# Minibinder mutations against a bacterial STAS domain-containing protein

Target, a bacterial STAS domain-containing protein: MQKYQLPHHLTFNNIKVVYQEVVALIHQGDALEISFDYIDTPNTLCSAFILACIKVSKAHHKKIFFVHVPKGVFVLLEHQDLISVVEGYCS

Starting minibinder: MEEEEVKKAAKKIAKKFGKSEEELEKILKEAIKHMDNPNGKAFLKKVAKASKLKKKSERKKLLKEYLEEVDDIYAAAGFNKVFKLID

Here is the predicted structure of the unmutated complex.
């Protein structure tokens, strides 16, 4: 299983490069694990990123998992009524 | 041109929701500068549609639908930022 470590922040300046790297890894293998260990300030780009990655992996029949997702990201997802969409992908 | 459309959208949304026009304009501009022209126009149209919905539940539903459909990460991120500000 491929593994990808997110930077400390997702910003408009870096999210394109981060997303492109993740998409490339999704295509290379059968499954990808994405770590939020370094994320110190959860923001709305985190939830947008998770959804975008799930969409890509589903479209190409790949598996994706998000690990060590901070509580703050789940709070954002709950506020947006998106918990059901990420169910089974986060731990 | 496109900048003028962004300013108009930011002004309308800021007035309707009692939020900072400057902050909204910054969010919209930052997201759009990373999109091609068709994607930028579609993004603004969707933001405008969301801002016209009276119920918070309707805006949340539109957000979920848009985030599931859109291919452009900057459109997704920008829409999320607008939604966070107005809701």
């Amino acid at each position: 299983m491929q593994k990808y470590q997110l930077p400390h922040h997702l910003t408009f300046n870096n999210i394109k490069v981060v997303y492109q790297e993740v998409v490339a890894l999704i295509h290379q293998g059968d499954a990808l694990e994405i770590s939020f260990d370094y994320i110190d300030t959860p923001n709305t780009l985190c939830s947008a990123f998770i959804l975008a990655c799930i969409k890509v992996s589903k479209a190409h029949h790949k598996k994706i998992f998000f690990v060590h997702v901070p509580k703050g990201v789940f709070v954002l997802l709950e506020h947006q009524d998106l918990i059901s969409v990420v169910e089974g992908y986060c731990s | 041109m496109e900048e003028e459309e962004v300013k108009k959208a930011a002004k309308k949304i800021a007035k309707k929701f009692g939020k900072s026009e400057e902050e909204l304009e910054k969010i919209l501009k930052e997201a759009i500068k990373h999109m091609d022209n068709p994607n930028g126009k579609a993004f603004l149209k969707k933001v405008a549609k969301a801002s016209k919905l009276k119920k918070k539940s309707e805006r949340k539903k539109l957000l979920k639908e848009y985030l599931e459909e859109v291919d452009d990460i900057y459109a997704a991120a920008g829409f999320n930022k607008v939604f966070k500000l107005i809701d």

All structures and binding effects described here were computed, and none were measured.

## Trial 1

The binder's fifth helix received I to L at position 73 and F to L at position 83. I73 had rested against target I15, while F83 had no stable partner. Given these mutations, the model expected weaker binding than for the parent sequence. The variant could not be placed reliably, so contacts offered no explanation.

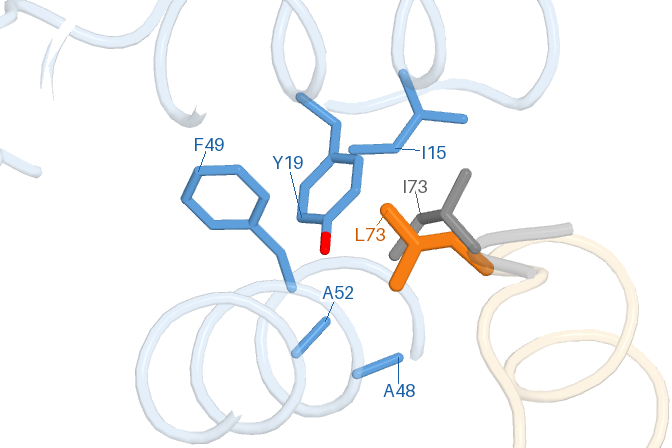
I to L at binder position 73 near target I15 and Y19, with the old side chain gray, the new one orange and target residues blue. Only one of the repeated predictions is pictured each time, with dashes for its possible hydrogen bonds; the discussion ignores those that don't recur across predictions.

## Trial 2

L to E at position 67, in helix 4, and I to Q at position 73 replaced side chains lying against target L51 and I15, respectively. The variant was a worse predicted binder than the parent sequence. Its placement was uncertain, but polar groups probably suited these hydrophobic partners poorly.

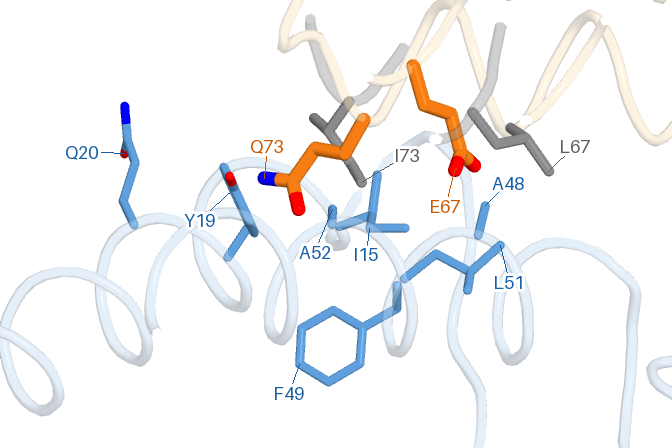
L to E at position 67 and I to Q at position 73, overlaid on the parent pose near target L51 and I15.

## Trial 3

E to W at position 30, in helix 2, was combined with K to N at position 81 and F to N at position 83. E30 and K81 had both touched target F12; F83 had no regular partner. Predicted binding fell. No dependable pose emerged, and no single mutation could be blamed.

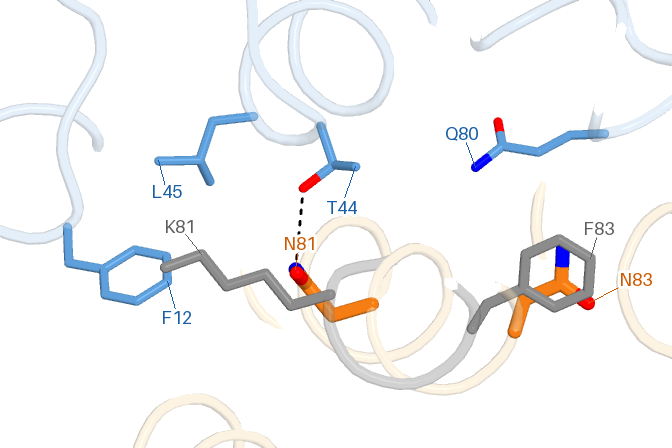
K to N at position 81 and F to N at position 83, with target F12, T44, L45 and Q80.

## Trial 4

The mutations were E to Y at position 69, whose backbone had hydrogen-bonded to target K55, and A to M at position 77, which had sat against target F12 and L45. The model expected diminished binding. The pose was unresolved, though methionine may have been too large for the space alanine occupied.

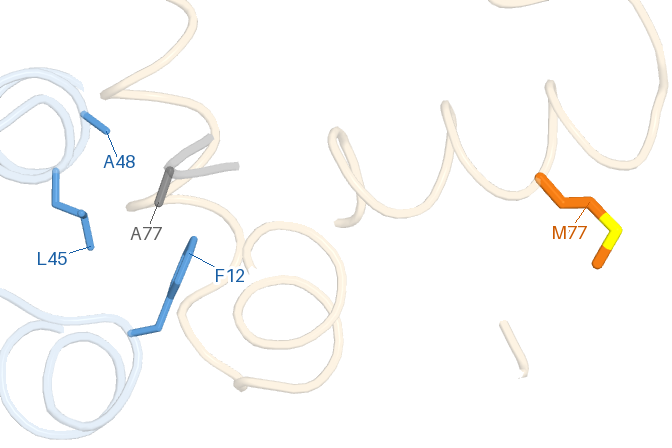
A to M at position 77, overlaid on the parent pose beside target F12, L45 and A48.

## Trial 5

L to I at position 63 altered a residue touching target Q80. It came with V to L at position 70 and D to S at position 71, loop residues that had held target K55 by a backbone hydrogen bond and a salt bridge, respectively. This variant was predicted to bind less well. No reliable complex was obtained, but removing the charge opposite K55 plausibly contributed.

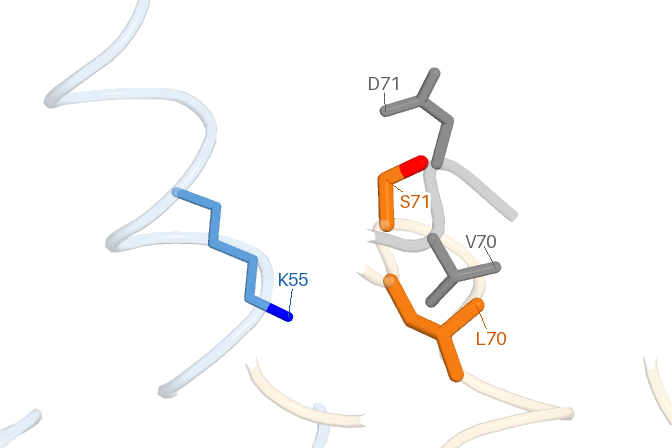
V to L at position 70 and D to S at position 71, with target K55.

## Trial 6

K to S at position 60, in helix 4, replaced a lysine that had formed a salt bridge with target D81 and a hydrogen bond to the target's H79 backbone. Alongside came E to R at position 68, whose backbone had bonded to target K55, and K to R at position 81, beside target F12. Computed binding went down. The arrangement was uncertain, although serine could not have kept the salt bridge.

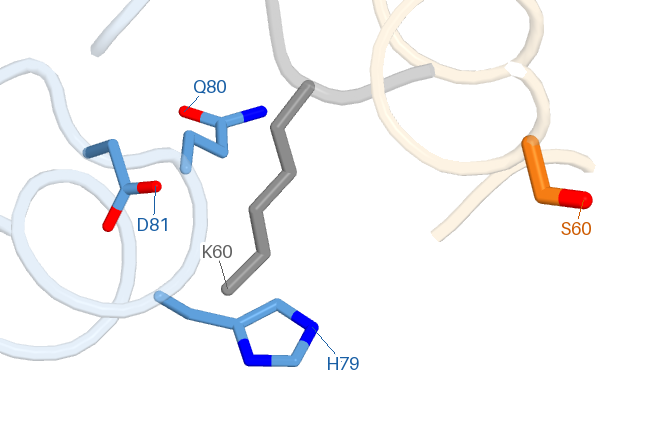
K to S at position 60, overlaid on the parent pose near target H79, Q80 and D81.

## Trial 7

K to R at position 64 and K to R at position 84 replaced lysines touching target L82 and V85, and target T44 and L76, respectively. The model expected essentially unaltered binding, and the parent sequence was kept. Both mutations preserved a long, positive side chain, which may explain the tolerance, but the pose was not dependable.

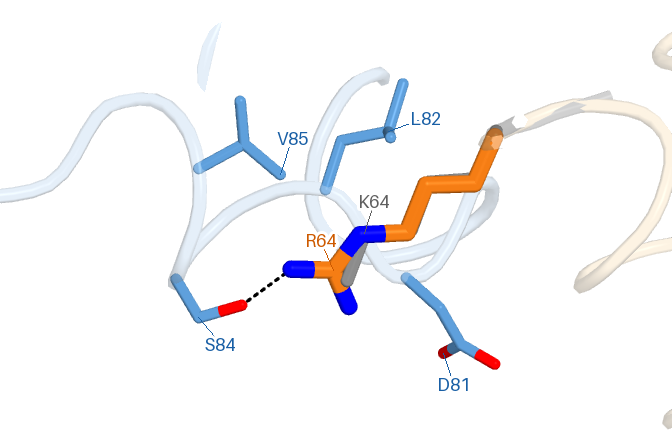
K to R at position 64, with target D81, L82 and V85.

## Trial 8

K to R at position 56, in helix 4, accompanied F to L at position 83. K56 had only grazed target H79, and F83 lacked a consistent partner. The variant was a poorer predicted binder and had no well-defined pose. Every variant replacing F83 had fared worse, hinting at a structural role, although that change was never made alone.

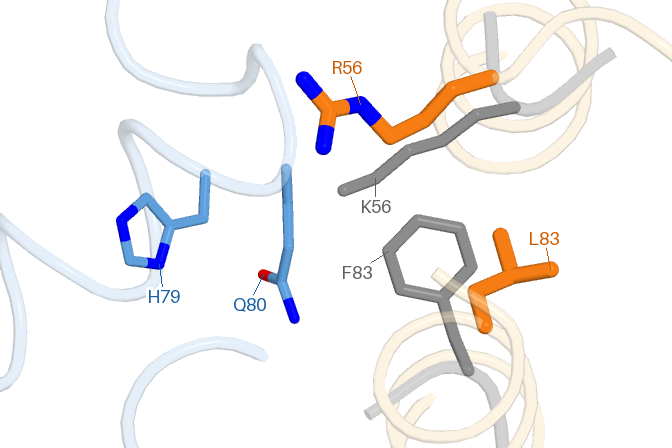
K to R at position 56 and F to L at position 83, with target H79 and Q80.

## Trial 9

Y to D at position 74, in helix 5, replaced a ring lying against target F12, I15 and K16. Predicted binding rose sharply, and the variant became the parent sequence.

D74 formed a salt bridge with target K16. Binder H34 gained hydrogen bonds to the F12 backbone and, through a backbone group, to K16. Binder I73 also reached K16, while binder K81 left F12. A small acid probably complemented the lysine better than tyrosine had, and may have let helix 2 approach.

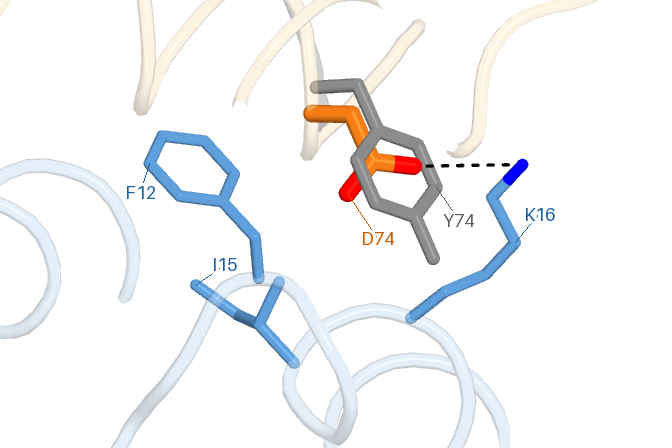
Y to D at position 74, with target F12, I15 and K16.

## Trial 10

E to Q at position 30 was paired with K to E at position 60. In the starting complex, these residues had touched target F12 and target H79 and D81, respectively. The model expected greatly diminished binding. No trustworthy pose remained; repulsion between the new glutamate and D81 was a plausible but unisolated cause.

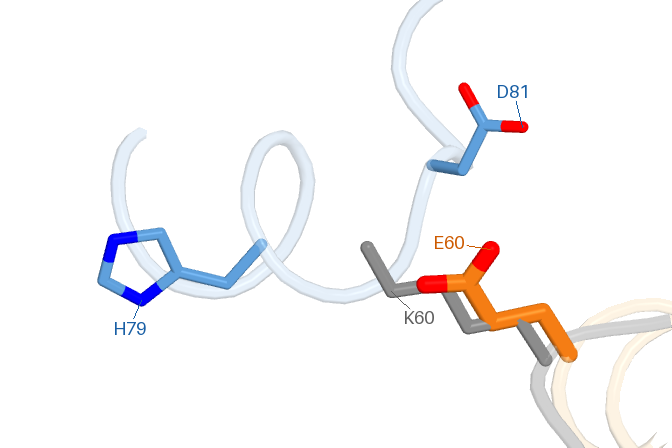
K to E at position 60, with target H79 and D81.

## Trial 11

Helix 3 received N to R at position 37 and A to P at position 42, where neither residue had steadily touched the target. The variant was a better predicted binder and became the parent sequence. Both positions stayed off the interface, but binder D36 gained a salt bridge with target K16. The mutations may have acted indirectly, by repositioning the loop carrying D36.

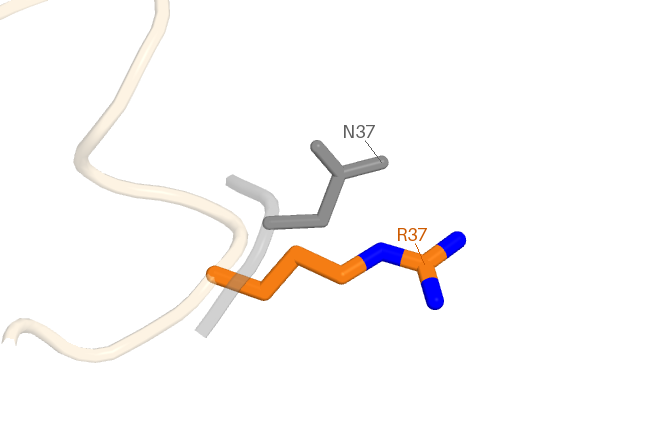
N to R at position 37, with no target residue close enough to draw.

## Trial 12

Helix 5 received A to L at position 76, which had just brushed target A48, and K to H at position 84, beside target T44 and L76. Computed binding went up, and both mutations were carried forward.

The new leucine nestled against A48, and H84 kept the lysine's partners. Binder K60 reached target Q80, and a backbone bond to target K55 shifted from binder E69 to L67. Binder A77 lost target L45, and binder N80 lay less closely against T44. Better filling near A48 may have helped, though neither mutation was tested alone.

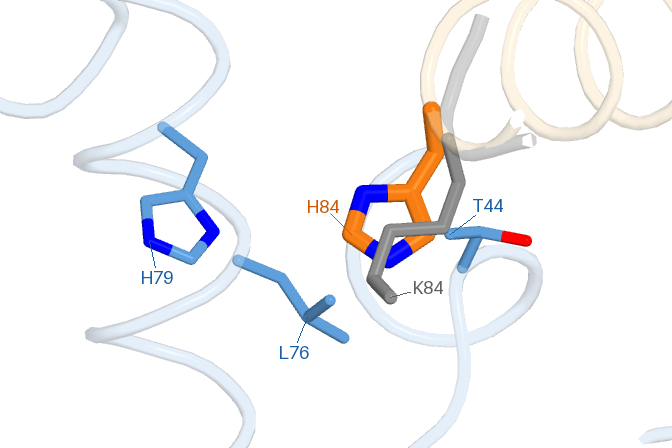
K to H at position 84, with target T44, L76 and H79.

## Trial 13

This trial combined E to V at position 30, K to A at position 56 and N to F at position 80. E30 had touched target F12, K56 had no stable partner, and N80, in helix 5, had hydrogen-bonded to target S47, Q80 and the T44 backbone. The model expected improved binding, and the variant became the parent sequence.

F80 settled among target A48, L51, Q80 and L82, V30 stayed against F12, and A56 remained off the interface. Binder K64 reached target D81 and binder A77 regained target L45, while binder K60 left Q80 and binder L76 left A48. Burying a ring in this largely hydrophobic site probably outweighed the lost hydrogen bonds, although the credit could not be apportioned.

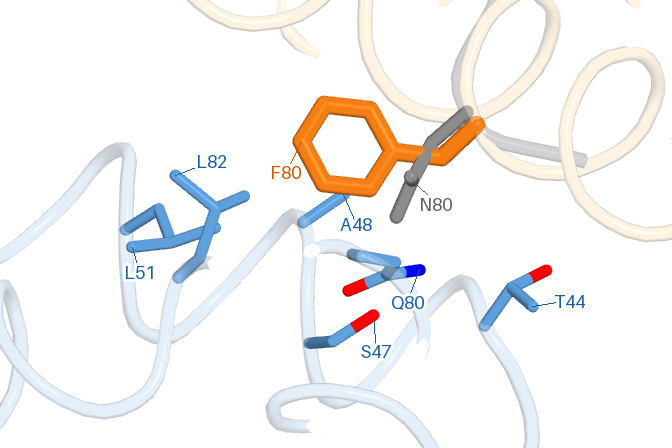
N to F at position 80, with target T44, S47, A48, L51, Q80 and L82.

## Trial 14

M to S at position 1, away from the interface, accompanied E to F at position 68, whose backbone had bonded to target K55. The variant was about as good a predicted binder as the parent sequence, which was retained. F68 only skimmed K55, and binder F83 lost a contact it had acquired with target Q80. Neither contact appeared essential.

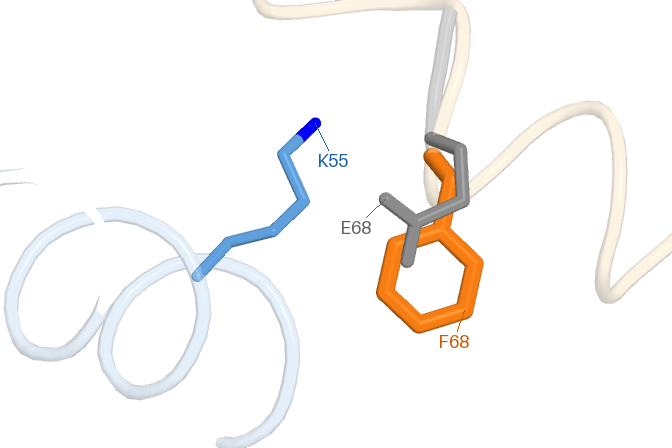
E to F at position 68, with target K55.

## Trial 15

H to L at position 34, in helix 2, was combined with V to T at position 70. H34 had lain against target F12 and hydrogen-bonded to its backbone and to target K16; the V70 backbone had bonded to target K55. Predicted binding dropped steeply.

T70 kept its bond, but L34 retained only nonpolar contact with F12. Binder D36 lost its salt bridge to K16, and binder A31 left F12 as binder K81 returned to it. Disruption of the polar network around histidine seemed the likelier cause, although both variants altering V70 had fared worse.

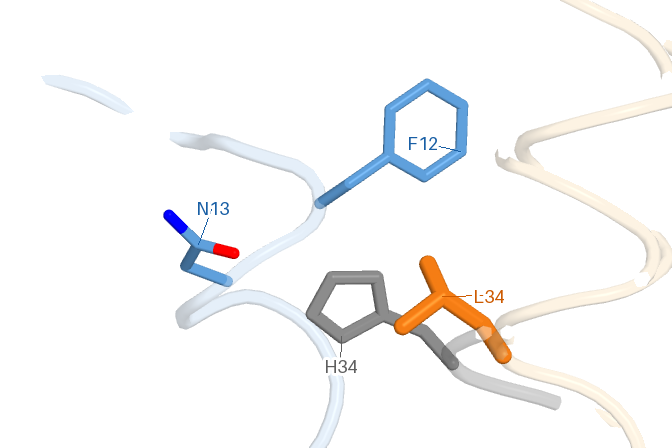
H to L at position 34, with target F12 and N13.

## Trial 16

I to V at position 32 shortened a helix 2 residue with no consistent target partner. The model expected little change in binding, and the parent sequence stood. V32 also stayed off the interface. Binder K60 formed a salt bridge with target D81, binder F80 reached target S47 and binder F83 left target Q80, apparently without net benefit.

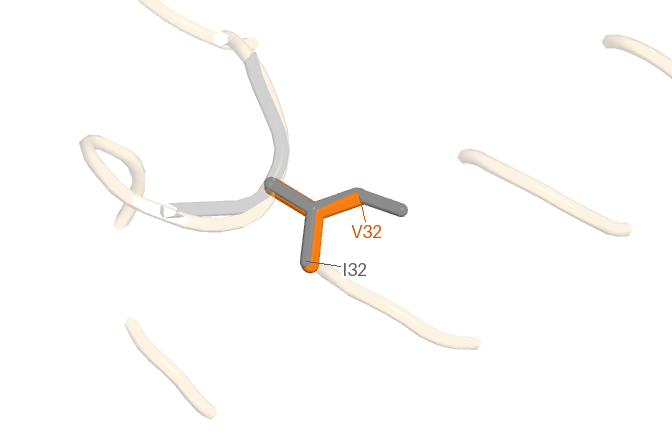
I to V at position 32, with no target residue within drawing range.

## Trial 17

P to F at position 38, a helix 3 site without steady target contact, came with K to L at position 60, which had rested against target D81. The variant was a far worse predicted binder and could not be placed reliably. Losing the positive charge near D81, or the proline's backbone constraint, could have been responsible.

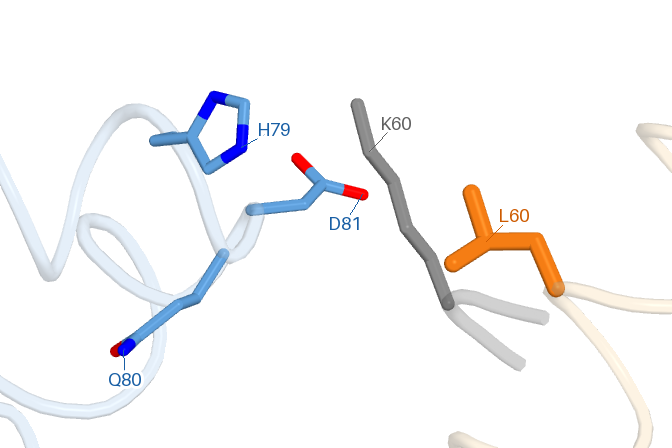
K to L at position 60, with target H79, Q80 and D81.

## Final design and target preferences

The best design came from trial 13 and carried the mutations of trials 9, 11, 12 and 13. Its modelled interface was confident, and its predicted binding far exceeded that of the starting minibinder.

Final sequence: MEEEEVKKAAKKIAKKFGKSEEELEKILKVAIKHMDRPNGKPFLKKVAKASKLKKASERKKLLKEYLEEVDDIDALAGFFKVFHLID

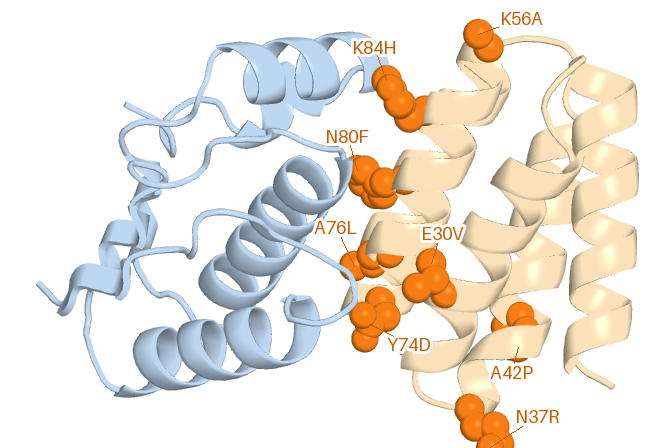
The final complex, with the target pale blue, the binder pale orange and side chains differing from the start as orange spheres.

The predictions favored acidic partners for the target's lysines: binder D74 and D36 at K16, and binder D71, supported by backbone hydrogen bonds, at K55. Aspartate at position 74 was the only improvement traced to a single mutation. Around target F12, they favored compact binder residues V30, A31 and A77, together with the hydrogen-bonding H34. Hydrophobic side chains covered the neighboring helices, with binder I73 against target I15 and Y19, binder L67 against target L51, and binder F80 among target A48, L51 and L82. Binder K60 and K64 supplied positive charge beside target D81.

On the evidence of combined mutations, the predictions disfavored removing the lysine at binder position 60, polar residues at 67 and 73, added bulk at 77, and replacement of H34, V70, D71 or F83.